Mutational analysis of a minibinder designed against KIF-binding protein

The target is KIF-binding protein from an unclassified Alteromonas, possibly a single domain of it.

Target sequence: MHLANLIRRDHRQWIESNPYEAFEKVKTMLAYGKQLLKYQHYHQALPYLSSAYETTQVIFNLVPRSPQLITTMTSNAIMLADAYKETSHYQASMWVLECTQDRLQADILKQHELCTKVVFFKHCADIVKQAIEELKAITLNSSFYGNVNKSDYHLH

Starting minibinder sequence: MIDLSNYTTLSKYAVILMVIVDQNFDPDSDEDLEKLIELMEKFKSLEKKGGDLEEFFKEIEKVAKK

This is the structural model for those sequences.
């Protein structure tokens, strides 16, 4: 626990000291994670997508919220949520999307005027909302189809 | 050309966003931001109608690449 906290703190300190280099690593990890998702290697994608997502969340607090940063965070969250969904981690999948939606909405609510960047933030938030609705629909359909009697198919 | 055939519905949203940002748009340019917003509005419209995302990707490539 203590050593893991020291390692995580040192990684966070590196991100905070090198946000542009950290963002390049995020883009690399996300590209690799995307490729793994293309070939249905969902479990293998999790460490890359989750590390990229965590790193992006640290960067998000440190640099201006550019469309590249917002788009990268949004796509990372959706891919990570998809990997969690495909590995049956539905609560983690929903949590990632809801956490990202809350962050985007908080930034939108801080704006006292509608500018081009706020409009772009709203579109990203709408895409996250759409992903949440798709996940809810998949979860309900999976529960519906998965309501086949488990005692009939239960193999312990 | 971008191949969506192996992605889930959720991952298609993420791939679309990555393609949009990979167009080397200047994020501090209002003109480029308006182009990005237009693409996102087209995506939302196609999703609402159940439209063909493959045709949308071809449209993105025409707008962004030359």
């Amino acid at each position: 626990m203590h050593l893991a906290n020291l390692i995580r703190r040192d990684h966070r300190q590196w991100i905070e000291s090198n946000p542009y280099e950290a963002f390049e690593k995020v883009k690399t990890m996300l590209a690799y994670g995307k490729q793994l998702l293309k070939y249905q290697h969902y479990h293998q994608a999790l460490p890359y997508l989750s590390s990229a997502y965590e790193t992006t969340q640290v960067i998000f607090n440190l640099v201006p919220r550019s469309p590249q940063l917002i788009t990268t965070m949004t796509s990372n969250a959706i891919m990570l949520a998809d990997a969690y969904k495909e590995t049956s981690h539905y609560q983690a999948s929903m949590w990632v999307l809801e956490c990202t939606q809350d962050r985007l909405q908080a930034d939108i609510l801080k704006q006292h005027e509608l500018c081009t960047k706020v409009v772009f933030f709203k579109h990203c938030a709408d895409i996250v909302k759409q992903a949440i609705e798709e996940l809810k629909a998949i979860t309900l359909n999976s529960s519906f189809y998965g309501n086949v009697n488990k005692s009939d198919y239960h193999l312990h | 050309m971008i191949d969506l055939s192996n992605y889930t519905t959720l991952s298609k949203y993420a791939v679309i966003l990555m393609v949009i940002v990979d167009q080397n748009f200047d994020p501090d340019s209002d003109e480029d931001l308006e182009k990005l917003i237009e693409l996102m509005e087209k995506f939302k419209s196609l999703e609402k109608k159940g439209g063909d995302l493959e045709e949308f990707f071809k449209e993105i490539e025409k707008v962004a690449k030359k």

Every structure and outcome described here is predicted by computation, and none has been measured.

The first step applies Y7Q/Y13L/A14D to the starting binder. Its loop residue Tyr7 rests against the target's Lys34, Leu37 and Lys38; in helix 1, Tyr13 touches target Ile127 and hydrogen-bonds to Gln130 and Glu134, while Ala14 faces target Ser75, Ile78 and Met79. The variant ranks worse and cannot be placed reliably. Burying a charge at position 14 is a plausible cause, though the mutations cannot be separated.

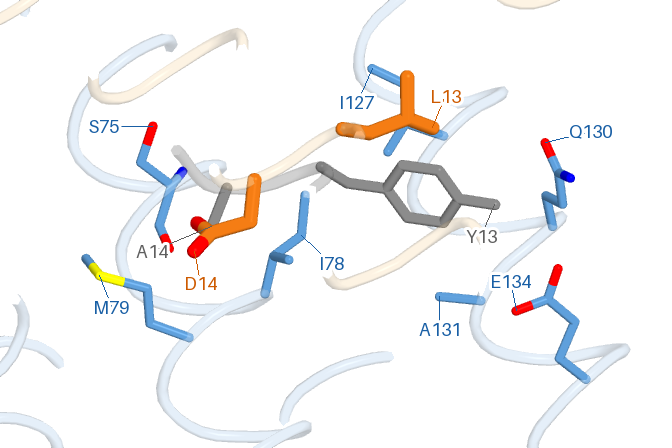
Y13L and A14D near target Ser75, Ile78, Ile127 and Glu134, with old side chains gray, new ones orange and target residues blue. Here and below, any dashes link polar atoms that lie close in one sampled model; the text follows the consensus of the predictions, so the two can differ.

Step 2 tests A14S alone, replacing the methyl group that meets target Ser75, Ile78 and Met79. Predicted affinity falls. Serine keeps these neighbors and gains a backbone hydrogen bond to Ser75, but binder Asp28 loses its salt bridge to target Lys117. The site may be too tight and nonpolar for a hydroxyl.

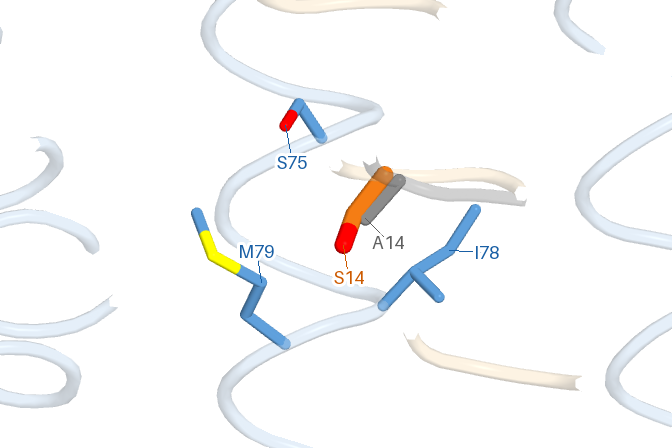
A14S with target Ser75, Ile78 and Met79.

Step 3, Y7H/Y13H, replaces the tyrosines lying against target Lys34 to Lys38 and Ile127 to Glu134. The ranking hardly moves. His7 makes no lasting contact, and His13 touches target Ile78 and Ile127 without the former hydrogen bonds. A new salt bridge from binder Asp22 to target Lys34 may help compensate. The starting sequence remains the working design.

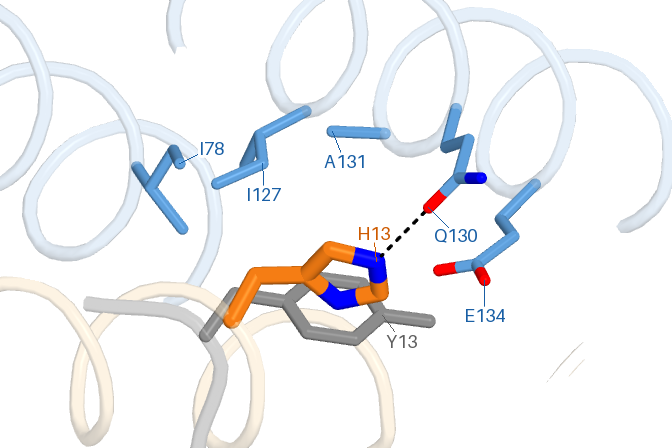
Y13H with target Ile78, Ile127, Gln130 and Glu134.

Step 4 combines A14G/M40T/K44E. Ala14 adjoins target Ser75, Ile78 and Met79; in binder helix 2, Met40 covers target Phe120, His123 and Cys124, and Lys44 bonds to His123 and Asp126. Predicted affinity is essentially unchanged, and the variant is set aside. Gly14 hydrogen-bonds through its backbone to target Ser75, Thr40 bonds to His123, and Glu44 loses the salt bridge. Gains and losses may cancel.

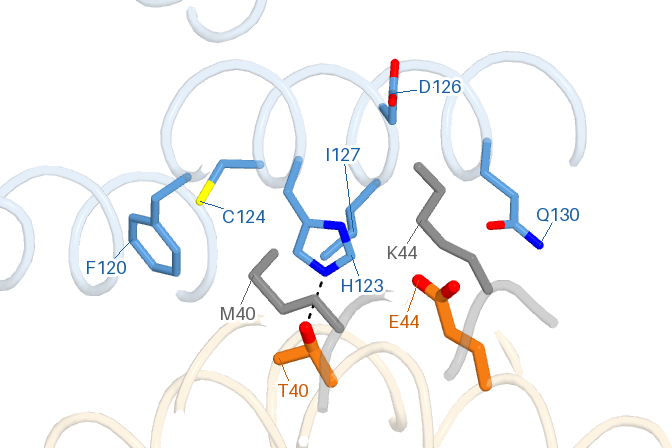
M40T and K44E with target Phe120, His123, Cys124 and Asp126.

In step 5, T8R/A14S/E41L, the binder's Thr8 starts out hydrogen-bonded to target Asp82 and touching Tyr42 and Glu86, Ala14 sits by Ser75, Ile78 and Met79, and Glu41 leans on His123. The modelled interface deteriorates. Arg8 finds no stable partner, and binder Asn6 loses its hold too. Leu41 still touches target His123, and Ser14 only Ile78. Since A14S is unfavorable alone, the arginine's share is uncertain.

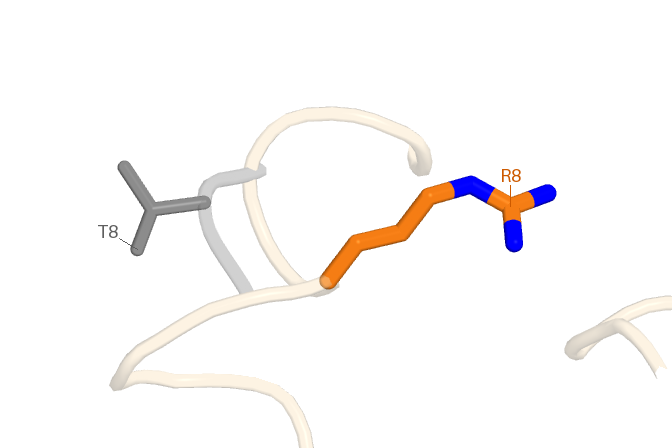
T8R, with the old binder laid onto the new pose and no target residue near enough to draw.

Step 6, A14G/M18Y, alters Ala14, beside target Ser75, Ile78 and Met79, and Met18, which touches Lys34 and Met79. The variant ranks better and becomes the working design. Gly14 makes its backbone bond to target Ser75, while Tyr18 keeps methionine's partners and adds Leu30 and Ala31. Glycine may let the helix settle closer as the ring covers more surface, but this step cannot divide the credit.

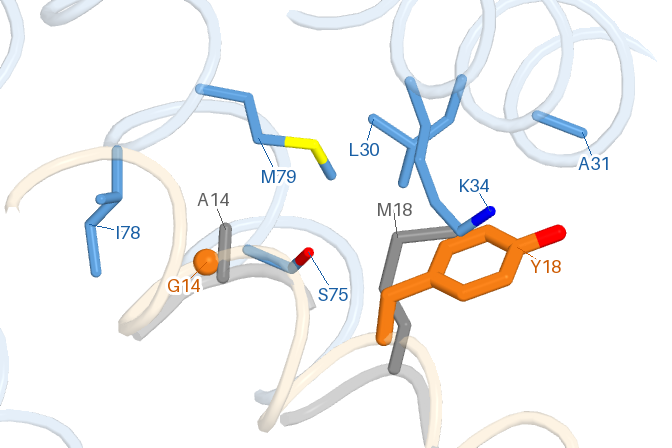
M18Y and A14G with target Leu30, Ala31, Lys34, Ser75 and Met79.

Step 7 introduces T9I/F25Y/E47Q. The binder's Thr9 and Glu47 only graze target Glu134 and Gln130, respectively, and Phe25 has no consistent partner. Predicted affinity holds level, and the working design stays. The replacements are just as peripheral, which probably explains the indifference.

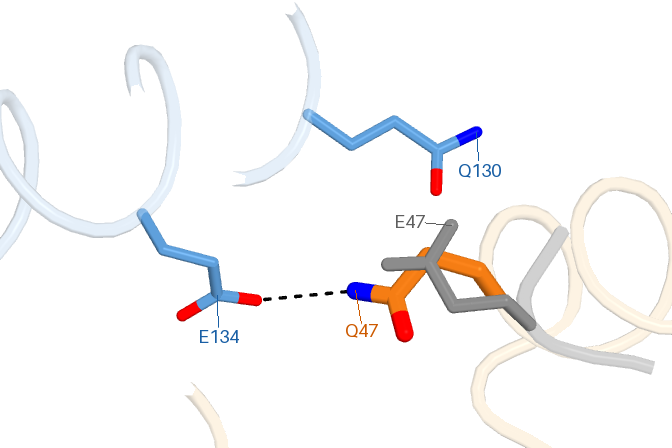
E47Q with target Gln130 and Glu134.

Step 8 is P27M, in the loop after binder helix 1, where proline touches target Pro67 and Gln68. Predicted affinity rises, and the mutation is carried forward. Met27 retains those contacts and reaches target Phe120, suggesting that a longer, flexible nonpolar chain extends the packing around that ring.

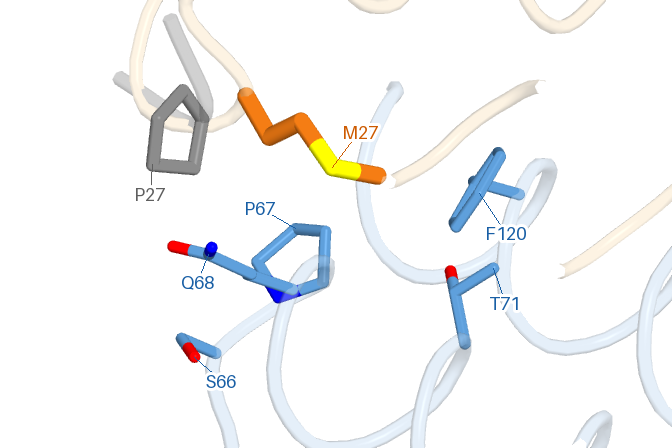
P27M with target Pro67, Gln68 and Phe120.

Step 9, L17K/L36I, changes Leu17, which nestles among target Thr71, Thr74, Ser75 and Ile127, and Leu36, which rests on Phe120. The variant ranks far worse, and no dependable binding mode emerges. A lysine charge in this uncharged site is the likelier problem, although isoleucine's branching could also disturb packing.

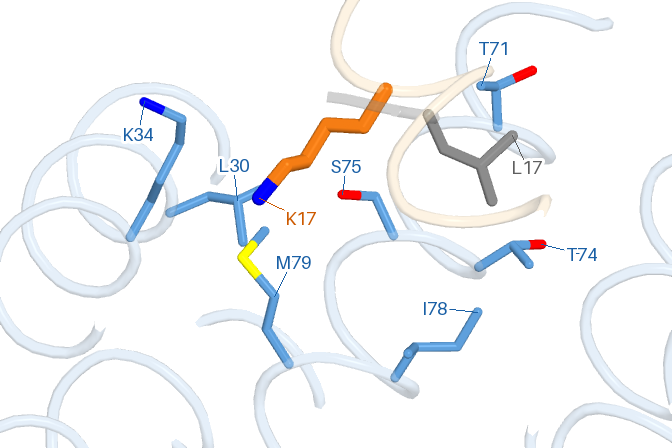
L17K, laid onto the earlier design's pose, with target Thr71, Thr74, Ser75 and Ile78.

Step 10 makes Y13K/Y18M/E34K. In the working design, Tyr13 touches target Ile78, Gln130 and Ala131, Tyr18 spans Leu30, Ala31, Lys34 and Met79, and the binder's Glu34 brushes target Thr116. The ranking is about the same, so nothing is adopted. Lys13 forms a salt bridge with target Glu134, whereas Met18 loses Met79 and a backbone bond to Ser75; these effects may offset each other. Binder position 34 stays marginal.

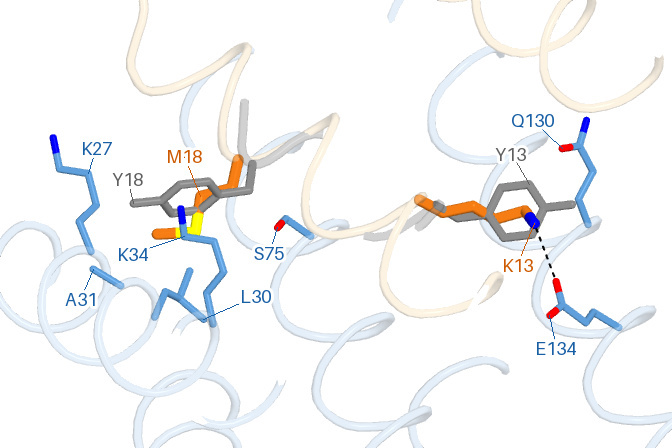
Y18M and Y13K with target Leu30, Ala31, Lys34, Gln130 and Glu134.

Step 11, T9S/L36F, concerns Thr9, now against target Glu134, and Leu36, against Phe120. Predicted affinity drops. Ser9 hydrogen-bonds to Glu134 and Phe36 adds target Thr71, but binder Met27 loses Phe120. The bulky ring may crowd the methionine out, so added contacts need not mean a better fit.

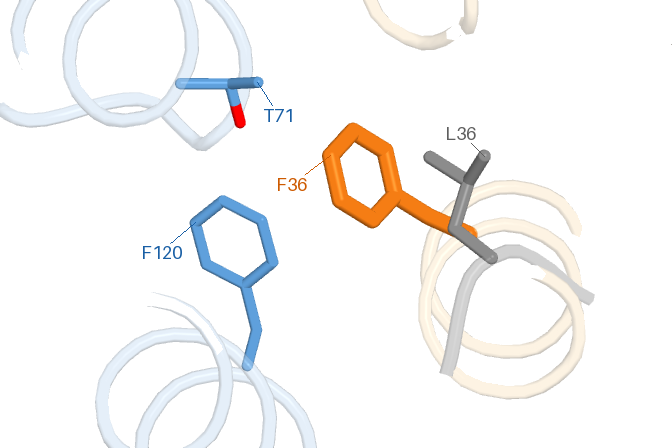
L36F with target Thr71 and Phe120.

Step 12 tries Y7H/L17P/E34N. Tyr7 lies along target Lys34, Leu37 and Lys38, hydrogen-bonding to Lys34; Leu17 fills the site between Thr71 and Ile127; binder Glu34 scarcely meets Thr116. The modelled interface deteriorates sharply. His7 disengages, Pro17 keeps only target Thr71 and Ser75, and Asn34 remains peripheral. As His7 was tolerated in step 3, suspicion falls on proline, which packs less and tends to break helices.

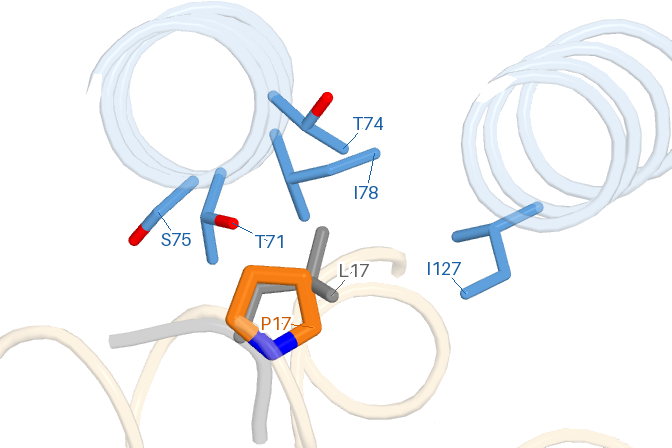
L17P with target Thr71, Thr74, Ser75 and Ile127.

Step 13, F25L/M40T, pairs the unengaged Phe25 with Met40, which lies across target Phe120, His123, Cys124 and Ile127. The design ranks worse. Leu25 is equally unengaged, while Thr40 hydrogen-bonds to His123 but no longer reaches Phe120 or Cys124. Lost nonpolar contact is the probable cost, one that the accompanying mutations may have masked in step 4.

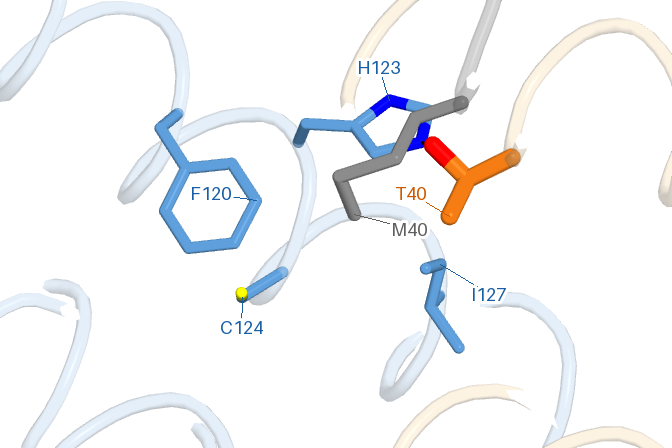
M40T with target Phe120, His123, Cys124 and Ile127.

Step 14 is V21H/E41K, where Val21 touches target Thr71 and Glu41 touches His123. Predicted affinity declines. His21 instead meets target Lys27 and hydrogen-bonds to Thr72, Lys41 stays on His123, and binder Met27 parts from target Phe120. The larger histidine may disturb nearby packing, though the charge reversal could also contribute.

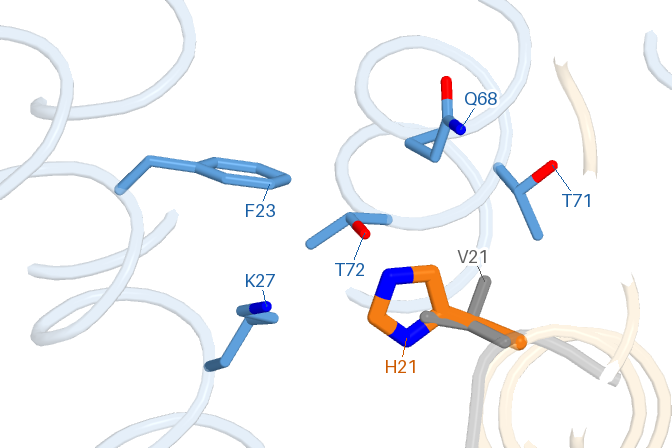
V21H with target Lys27, Thr71 and Thr72.

Step 15 applies Y18M alone, removing the ring that covers target Leu30, Ala31, Lys34 and Met79. The variant ranks worse. Met18 misses Met79 and the backbone bond to target Ser75, and binder Met27 again leaves Phe120. This isolates a benefit of tyrosine, probably its broader packing, and implies that another mutation in step 10, most plausibly Y13K, made up for its absence.

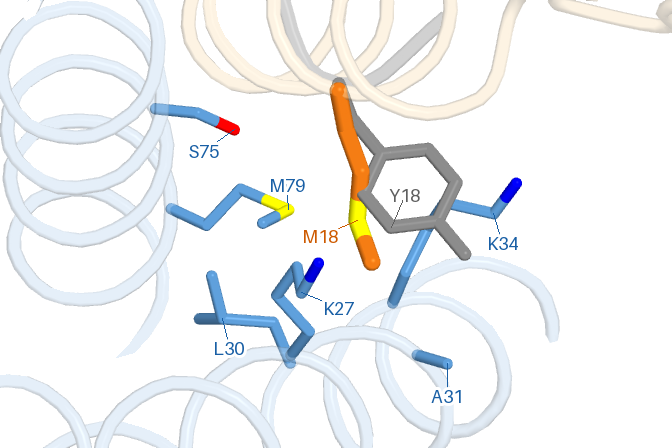
Y18M with target Leu30, Ala31, Lys34, Ser75 and Met79.

Step 16, N6Y/Y7L/S11A, acts near the binder's N-terminus. Asn6 touches target Lys38 and bonds through its backbone to Gln40, Tyr7 lies along Lys34, Leu37 and Lys38, and Ser11 hydrogen-bonds to Asp82. Predicted affinity falls steeply, and the binder's placement becomes uncertain. Disrupting several neighboring anchors together may be responsible, but no contacts are available to show which matters.

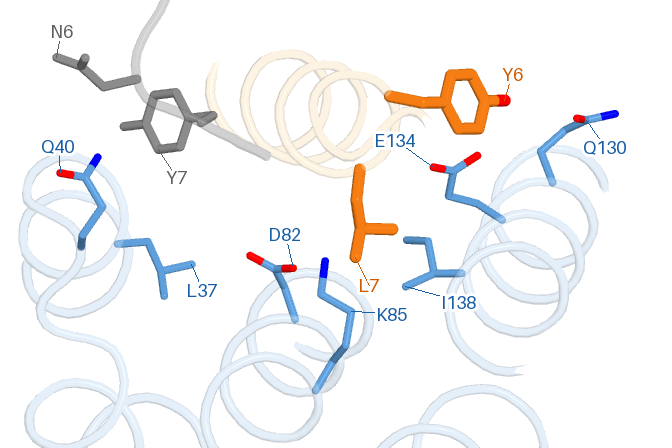
Y7L and N6Y, laid onto the earlier design's pose, with target Leu37, Gln40, Asp82 and Lys85.

Step 17 brings together T9S/S11A/Y13K. Thr9 touches target Glu134, Ser11 bonds to Asp82, and Tyr13 rests on Ile78, Gln130 and Ala131. The modelled interface improves, and this becomes the working design. Ser9 hydrogen-bonds to target Glu134, and Lys13 forms a salt bridge with it while keeping tyrosine's neighbors and adding Ile127. Ala11 simply packs against Asp82. Complementing Glu134 likely helps, though no mutation is isolated. The result also points to Phe36 as the liability in step 11, and to the loop mutations in step 16.

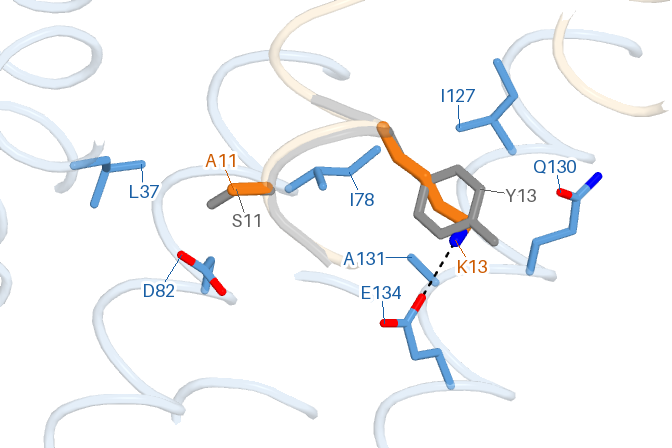
Y13K and S11A with target Ile78, Asp82, Ile127 and Glu134.

Step 18 introduces L17T/D28E/M40T. Leu17 contacts target Thr71, Thr74, Ser75 and Ile127, Met40 contacts Phe120, His123, Cys124 and Ile127, and Asp28 now lacks a regular partner. The variant ranks much worse. Thr17 loses Ile127, Thr40 retains only His123, and Glu28 stays unpaired. Shortening both nonpolar side chains probably hollows out the packing around target Ile127, which binder Lys13 also leaves.

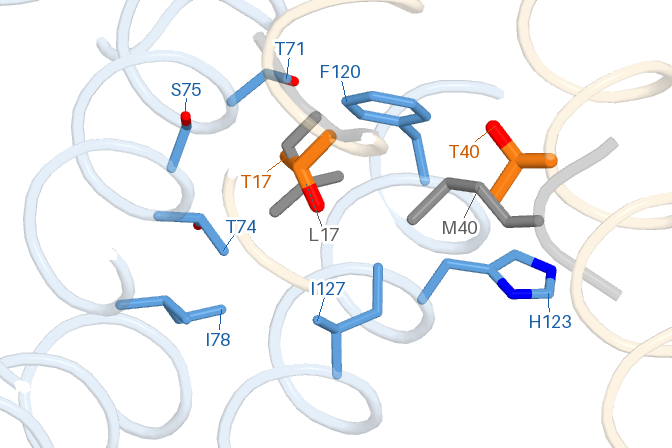
L17T and M40T with target Thr71, Thr74, Phe120, His123 and Ile127.

Step 19 tests Y18M in the current working design, where Tyr18 still covers target Leu30, Ala31, Lys34 and Met79. Predicted affinity falls. Methionine again gives up Met79 and the backbone bond to target Ser75, this time without changes elsewhere, supporting a local advantage for the aromatic ring.

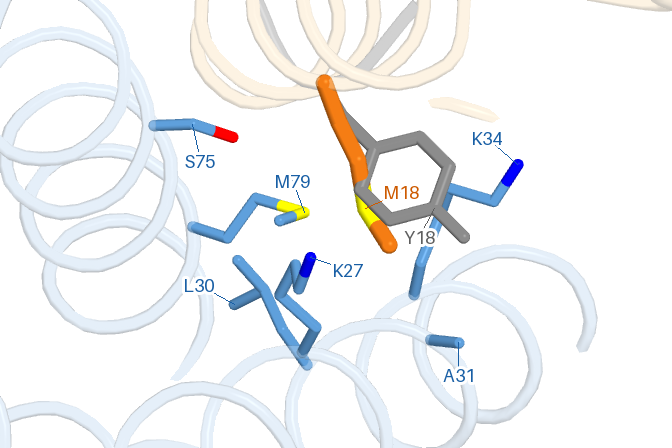
Y18M with target Leu30, Ala31, Lys34, Ser75 and Met79.

The best design overall is that of step 17, carrying T9S/A14G/M18Y/P27M together with S11A/Y13K. It ranks far better than the start, and its interface is predicted with confidence.

Final sequence: MIDLSNYTSLAKKGVILYVIVDQNFDMDSDEDLEKLIELMEKFKSLEKKGGDLEEFFKEIEKVAKK

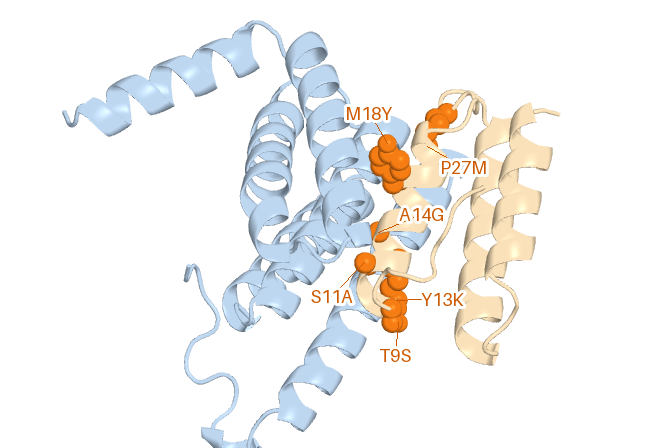
The whole final complex, with the target pale blue, the binder pale orange and side chains that differ from the start as orange spheres.

The predictions favor a binder whose first helix fits closely against the target's Thr71 to Met79. This calls for glycine at binder position 14, leucine at 17, a compact valine at 21 and tyrosine at 18, reaching target Leu30, Ala31 and Met79. A second nonpolar cluster, binder Met27, Leu33, Leu36, Ile37 and Met40, gathers around target Phe120. Of these choices, Tyr18 and Met27 have the clearest support from single mutations.

Around this packing, the favored design meets the target's acidic residues with complementary side chains: binder Ser9 and Lys13 at Glu134, Thr8 at Asp82 and Lys44 at Asp126, although that last pair was lost in one variant without a net penalty. Binder Asn6 and Tyr7 hold the loop against the target's Lys34 to Gln40, while binder positions 25 and 34 appear to contribute little.

The predictions disfavor serine at binder position 14 and, on the less direct evidence of combined mutations, aspartate there, a charged, short polar or helix-breaking residue at 17, bulky rings at 21 or 36, threonine at 40, and replacing Asn6 and Tyr7 together. A new hydrogen bond seems a poor exchange when it costs well-fitted nonpolar packing.